The binder covers a mostly helical surface of VapC, a ribonuclease from Actinomycetota. Exposed valines and leucines form a greasy strip, with a short loop and a patch of aromatic and charged side chains alongside.

Target sequence: MTTAAQTRPVLVDTNVASYMLVRSGEQRALWSEHLLGRVLVIAVQTRVELLALPLTNNWGERKANRLVETLEGLPVVPVDVEVQQRYVALSAWGRRTGHAIGQPAQVADRWIAATALAHDLELATQDGHFDGIPDLKRLPAV

Starting binder, a 63-residue minibinder: MNLSKFEYFLLKKAAKGYDFPSMSEEILMELAEYFKKVFGGIDLEDIKEFFALIAKEQREARQ

Co-folded model of the target and the binder:
Amino acid sequence: MTTAAQTRPVLVDTNVASYMLVRSGEQRALWSEHLLGRVLVIAVQTRVELLALPLTNNWGERKANRLVETLEGLPVVPVDVEVQQRYVALSAWGRRTGHAIGQPAQVADRWIAATALAHDLELATQDGHFDGIPDLKRLPAV
Amino acid sequence: MNLSKFEYFLLKKAAKGYDFPSMSEEILMELAEYFKKVFGGIDLEDIKEFFALIAKEQREARQ
């Protein structure tokens, strides 16, 4: 890794993480280019969703264990008190403004946004649910 | 708690990194409902019992 060009880690959402870790193809190539030279991290909630895949897709245990091993090598930002405070604030803000991030169904995205905000991380995503959240840094920039 | 060994293994890995003792009851319930949705086929009461177990382990580890 280049030390002079190193910036803060990039938090990848669940879809981007899936493209980089589980699937190959056009989307993986696109995101590999967008994220070239960056250190990638995920939120705990992204790991939850990826670890559920073996059960929801009825994977054999060996394939499931390979996923677990891959995820163990990926840095995860823990849910500390600051992340929780941002989560609660996003829930309240979204309900007040009508933004999608405040909806009951958006639990995972709300945790992901809270993680990015708590640690001032860029969030790599194509998901419009993150549009318009104050102070949230998007990658690619919107 | 009625979890298969494999289900427990996955839940244990998925739950790593949450600070359960500091979470309000409202957040815990919301998270339990979400885990039920995401993991499918695991009963809500088993997830809540699992969260309580992990919270106890986390409190004990901090003493």
């Amino acid at each position: 890794m280049t030390t002079a060009a190193q910036t803060r880690p990039v938090l990848v959402d669940t879809n981007v993480a899936s493209y980089m870790l589980v699937r190959s193809g056009e989307q993986r190539a696109l995101w590999s280019e967008h994220l070239l030279g960056r250190v990638l991290v995920i939120a705990v909630q992204t790991r939850v969703e990826l670890l559920a895949l073996p059960l929801t897709n009825n994977w054999g245990e060996r394939k499931a264990n390979r996923l677990v091993e891959t995820l163990e090598g990926l840095p995860v930002v823990p849910v500390d008190v600051e992340v929780q405070q941002r989560y609660v604030a996003l829930s309240a803000w979204g309900r007040r403004t009508g933004h999608a991030i405040g909806q009951p169904a958006q639990v995972a995205d709300r945790w992901i946004a809270a993680t990015a905000l708590a640690h001032d991380l860029e969030l790599a995503t194509q998901d419009g649910h993150f549009d318009g959240i104050p102070d949230l840094k998007r990658l690619p920039a919107v | 708690m009625n979890l298969s060994k494999f289900e427990y293994f996955l839940l244990k890995k998925a739950a790593k990194g949450y600070d359960f003792p500091s979470m309000s009851e409202e957040i815990l319930m919301e998270l339990a409902e979400y885990f039920k949705k995401v993991f499918g086929g695991i009963d809500l009461e088993d997830i809540k019992e699992f969260f309580a177990l992990i919270a106890k382990e986390q409190r004990e580890a901090r003493q």

The binder's first helix lies against target Leu51, Leu55 and Val68, the following loop runs past target Val79, and its second helix reaches from target Trp111 to Val48. All structures and changes in binding here are computed, not measured. Each trial edits the incumbent, the best design so far.

The first trial puts leucine in place of Ala14, in the binder's first helix. Predicted verdict: a severely impaired binder. The alanine nestles against target Val48 and Leu51, whereas the variant has no reliable bound structure. There is probably too little room for leucine.

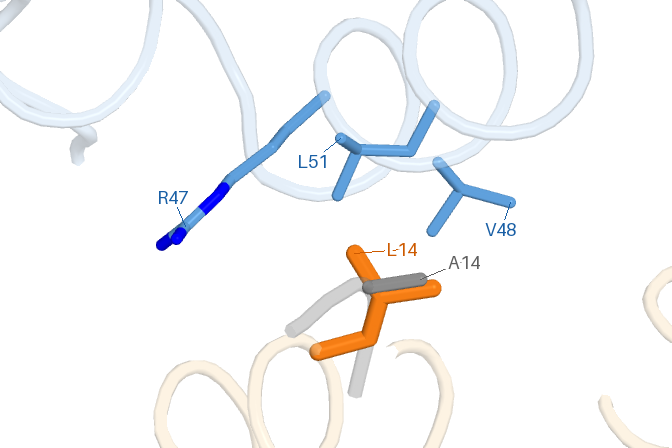
Leucine in place of Ala14 near target Arg47, Val48 and Leu51, with the old side chain gray, the new one orange and target residues blue. Dashes in these pictures mark polar contacts in a single prediction; the text goes by what most predictions agree on, which may be fewer bonds.

If the binder takes on glutamate in place of Ile27 and tyrosine in place of Phe35, its engagement will likely be badly impaired. These second-helix residues rest on target Trp111 and Val48, respectively, and the variant cannot be placed with confidence. Both edits add polarity at greasy contacts, so either could be responsible.

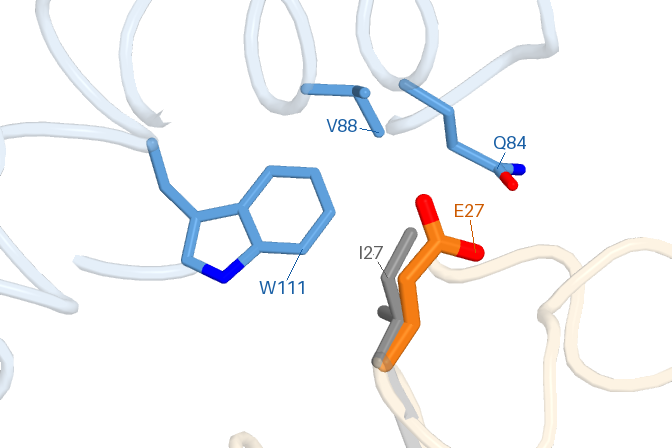
Glutamate in place of Ile27, laid onto the earlier design's pose, near target Gln84, Val88 and Trp111.

When asparagine in place of Glu7, valine in place of Ala14 and phenylalanine in place of Leu31 enter together, predicted binding is greatly weakened. Originally Glu7 lies on target Leu55 and Leu31 grazes target Trp111; now no dependable complex emerges. Crowding at position 14 would fit the leucine result, though valine is not tested alone.

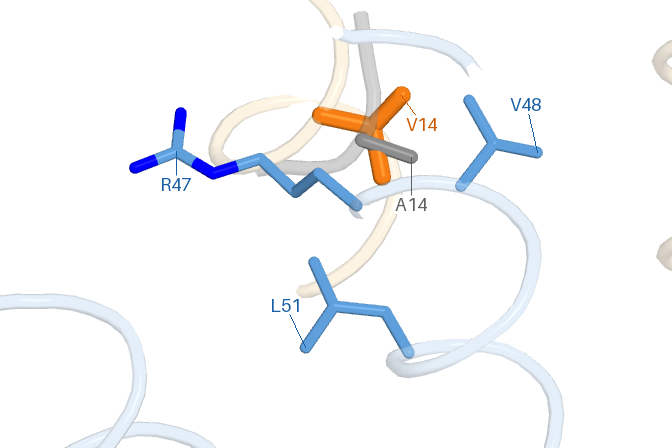
Valine in place of Ala14 near target Arg47, Val48 and Leu51.

With methionine in place of Phe6, lysine in place of Phe9 and glutamate in place of Lys16, the modelled interface becomes stronger. Flexible Met6 keeps the contacts with target Leu55 and Ala64 and adds Glu61. Lys9 trades packing on target Val68 for a hydrogen bond to Asn65, while position 16 keeps its backbone bond to target Arg47. The credit cannot be divided, and all three edits join the incumbent.

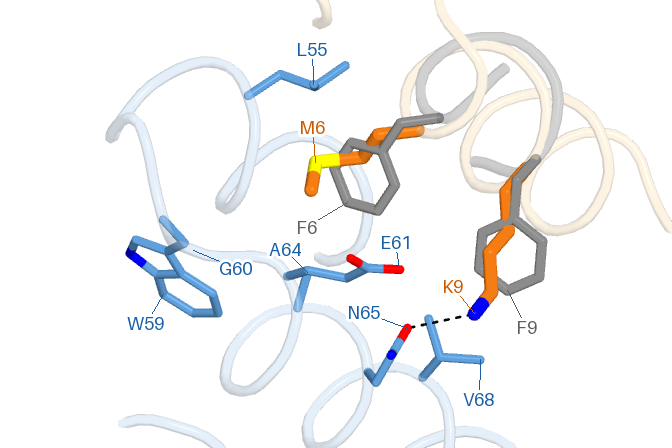
Methionine in place of Phe6 and lysine in place of Phe9, with target Leu55, Glu61, Ala64, Asn65 and Val68.

Next comes leucine in place of Ile27. Predicted verdict: an improved binder. Isoleucine leans on target Trp111, but leucine reaches Tyr87 and Val88, and binder Met23 takes over the tryptophan. Branching farther from the backbone seems to spread hydrophobic packing across this patch. Leu27 is carried forward.

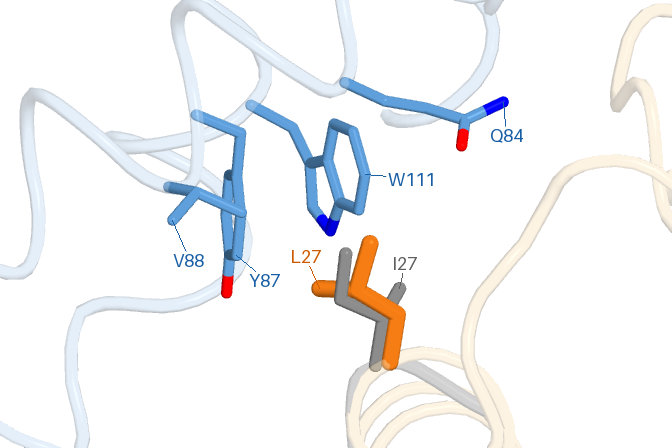
Leucine in place of Ile27 among target Gln84, Tyr87, Val88 and Trp111.

Given aspartate in place of Glu7, the binder will likely engage less well, so the edit is dropped. Both residues touch target Leu55, and the contacts offer little explanation. Aspartate's shorter chain may bring charge nearer that leucine, or suit the helix less.

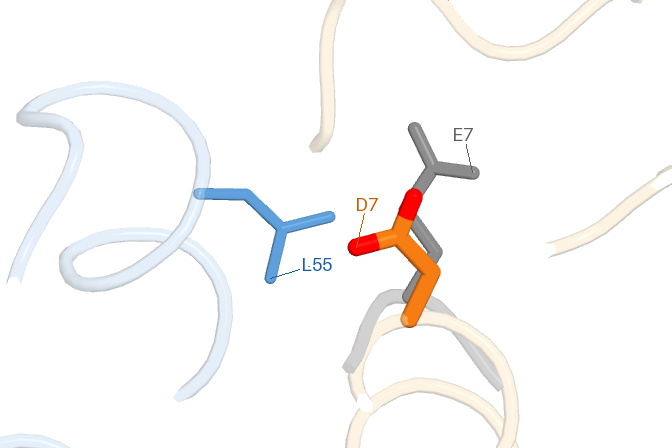
Aspartate in place of Glu7 beside target Leu55.

When the incumbent receives arginine in place of Glu30 and phenylalanine in place of Leu31, predicted binding falls sharply. Glu30 hydrogen-bonds to target Tyr87 and forms a salt bridge with Arg110. Arginine holds no lasting contact, plausibly because like charges repel. Phe31 settles on target Trp111, but binder Asp19 loses its backbone bond to target Val79. Either edit may contribute, and neither stays.

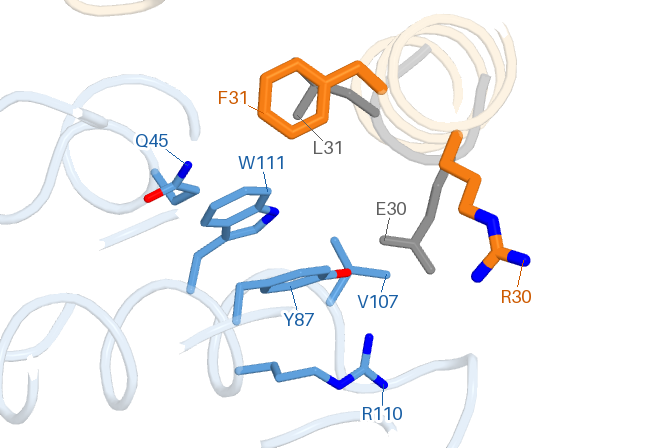
Arginine in place of Glu30 and phenylalanine in place of Leu31, with target Gln45, Tyr87, Val107, Arg110 and Trp111.

With tryptophan in place of Ile42, in the loop after the second helix, the modelled interface becomes weaker. Isoleucine just brushes target Leu55, while tryptophan finds no stable partner, and binder Met6 and Met23 each lose a contact. The bulky ring may unsettle the binder's seating, and it is discarded.

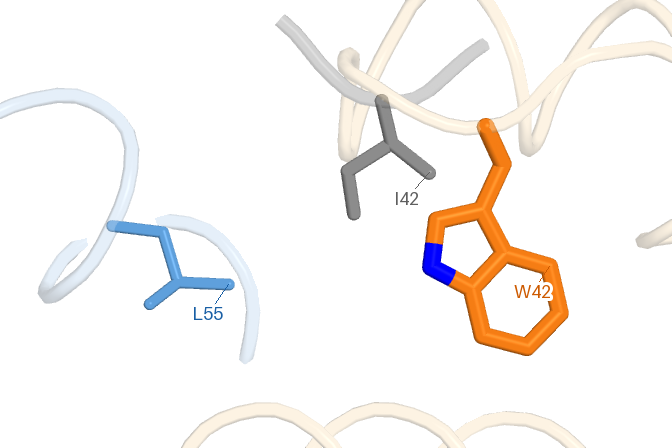
Tryptophan in place of Ile42 near target Leu55.

Now consider aspartate in place of Glu16. Predicted verdict: an equivalent binder, leaving the incumbent as it is. Both loop residues bond to target Arg47 through their backbone, which presumably makes side-chain length unimportant.

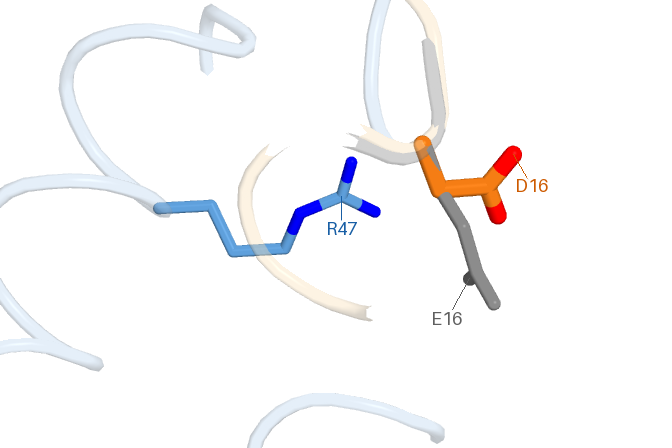
Aspartate in place of Glu16 beside target Arg47.

If the binder takes on glutamine in place of Glu7 and alanine in place of Glu16, engagement will likely be preserved. Gln7 still lies on target Leu55, while Ala16 only skims target Arg47. Neither negative charge appears essential, and glutamine's tolerance hints that length matters more at position 7. The incumbent stands.

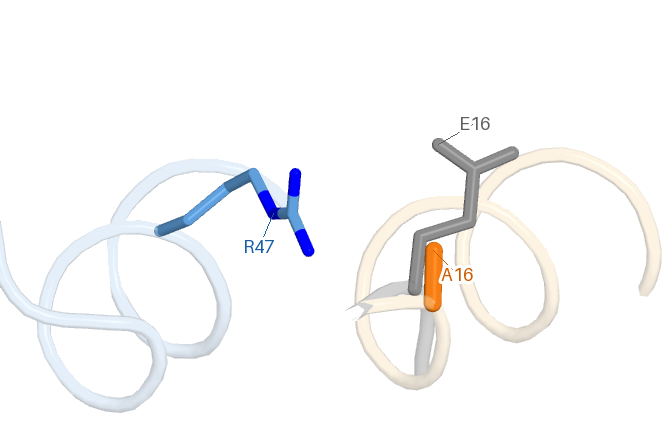
Alanine in place of Glu16 next to target Arg47.

When alanine in place of Glu16 is paired with lysine in place of Gly40, predicted binding is essentially unchanged. This time Ala16 keeps the backbone bond to target Arg47. Lys40, in a loop where glycine has no regular partner, only grazes target Leu55 and Thr56, apparently adding little. Neither edit is kept.

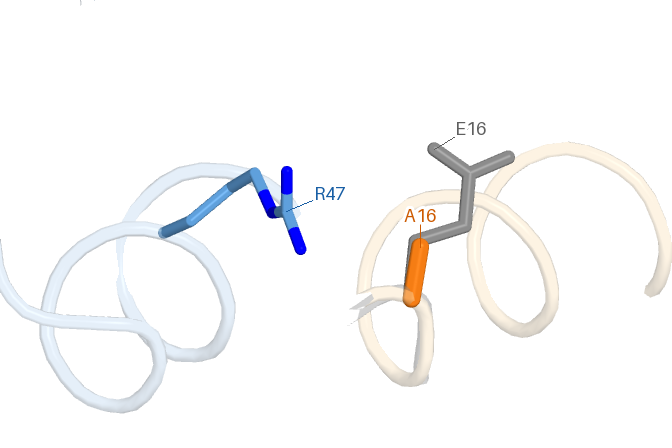
Alanine in place of Glu16, shown with target Arg47.

With glycine in place of Ala14, aspartate in place of Glu16 and serine in place of Asp19, the modelled interface becomes weaker. Glycine gives up alanine's snug contact with target Val48. Ser19 keeps the backbone bond to target Val79 and adds one to Gln84. Since Asp16 alone is neutral, the lost methyl group is a reasonable suspect, though serine is not cleared. The set is discarded.

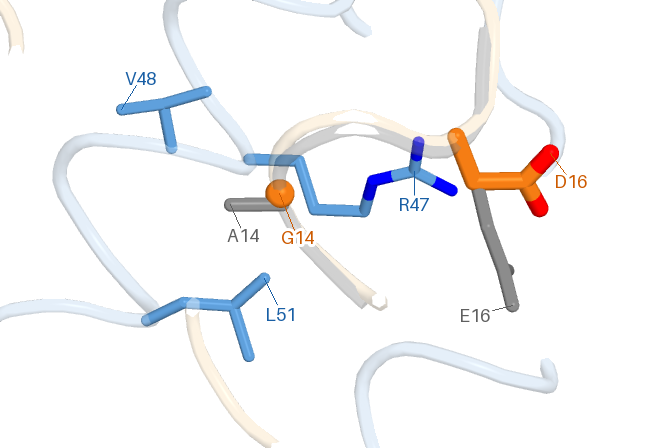
Glycine in place of Ala14 and aspartate in place of Glu16, with target Arg47, Val48 and Leu51.

Another trial combines valine in place of Tyr18 with tyrosine in place of Phe39. Predicted verdict: an improved binder. Val18 still packs against target Val44 and Val79, but gives up Val48 and a hydrogen bond to Gln45. Tyr39 keeps the ring contacts with target Leu51, Ala52 and Leu55, and also touches Val48 and bonds to its backbone, presumably through the new hydroxyl. Binder Ala14 and Tyr34 gain bonds to target Arg47 and Gln45, respectively. Both edits enter the incumbent, their separate shares unknown.

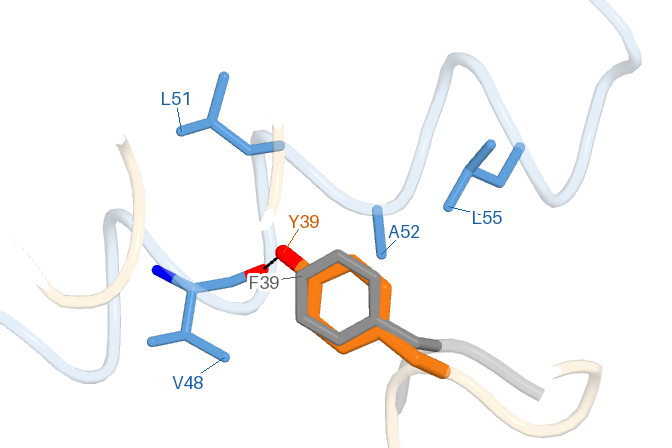
Tyrosine in place of Phe39 among target Val48, Leu51, Ala52 and Leu55.

Given methionine in place of Leu10, glutamate in place of Asp19 and glutamine in place of Leu31, engagement will likely be impaired. Each newcomer gains something on the target: Met10 reaches Val68, Glu19 meets Asp80 and Gln84, and Gln31 hydrogen-bonds to Trp111. However, binder Tyr34 loses its hold on target Val48 and the Gln45 backbone. That loss, or placing glutamate against an aspartate, may outweigh the gains. The incumbent stays.

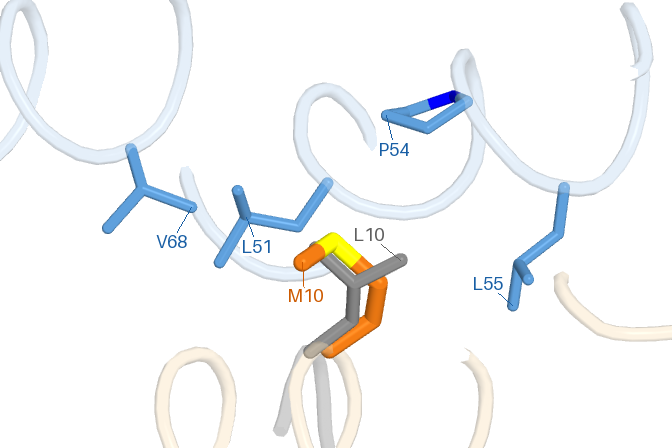
Methionine in place of Leu10 among target Leu51, Pro54, Leu55 and Val68.

When aspartate in place of Lys9 and phenylalanine in place of Tyr39 are introduced, predicted binding weakens. Short Asp9 no longer reaches target Asn65, and Phe39 lacks the hydroxyl to bond with the backbone of target Val48. Binder Glu16 gains a salt bridge to target Arg47, apparently too little compensation. Either lost bond could matter, and both edits are dropped.

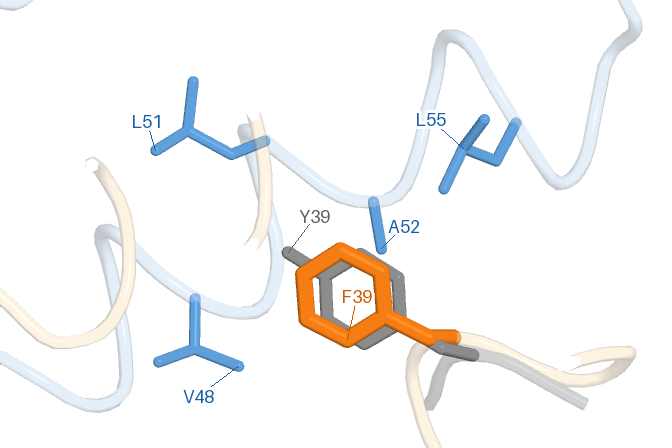
Phenylalanine in place of Tyr39 among target Val48, Leu51, Ala52 and Leu55.

With leucine in place of Lys13, serine in place of Glu16 and glutamate in place of Asp19, the modelled interface becomes far weaker. Lys13 lays its long chain across target Leu51 and Val68 and pairs its charge with Glu72; the variant has no trustworthy bound arrangement. Position 16 is permissive elsewhere, so losing lysine is a likely cause, although Glu19 appears in an earlier setback too.

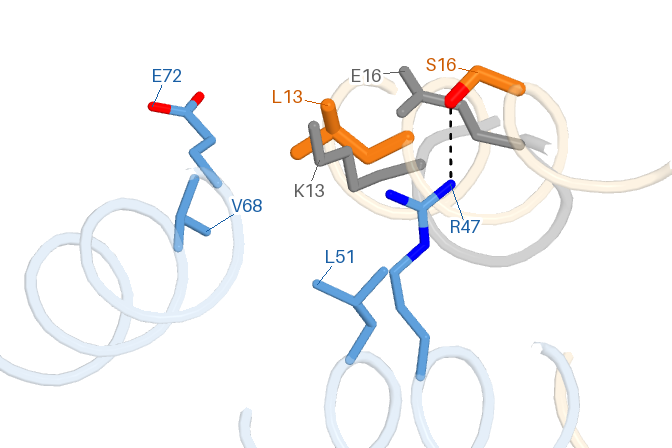
Leucine in place of Lys13 and serine in place of Glu16, with target Arg47, Leu51, Val68 and Glu72.

The best design overall carries Met6, Lys9, Glu16, Val18, Leu27 and Tyr39. It has a confidently modelled interface and is predicted to bind far better than the starting design.

Final sequence: MNLSKMEYKLLKKAAEGVDFPSMSEELLMELAEYFKKVYGGIDLEDIKEFFALIAKEQREARQ

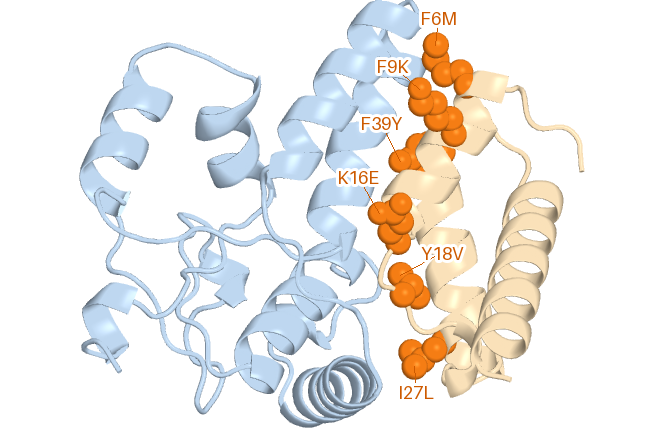
The final complex, with the target pale blue, the binder pale orange and side chains that differ from the start as orange spheres.

For this target, the predictions favor close-fitting hydrophobic side chains with well-placed polar tips. On the binder, that means a small alanine at position 14 against target Val48, leucine at 10 on target Leu51 and Leu55, and leucine at 27 among target Tyr87, Val88 and Trp111. Tyrosines at 34 and 39 combine packing with hydrogen bonds. Lys13 and Glu30 supply opposite charges for target Glu72 and Arg110, while Lys9 reaches target Asn65. The binder's loop at 16 to 19 holds target Arg47 and Val79 largely by its backbone, and position 16 accepts several side chains.

The clearest things to avoid are leucine at 14, aspartate at 7 and tryptophan at 42. Combined edits also caution against removing the side chain at 14, adding charge at 27, reversing it at 30 or losing it at 13.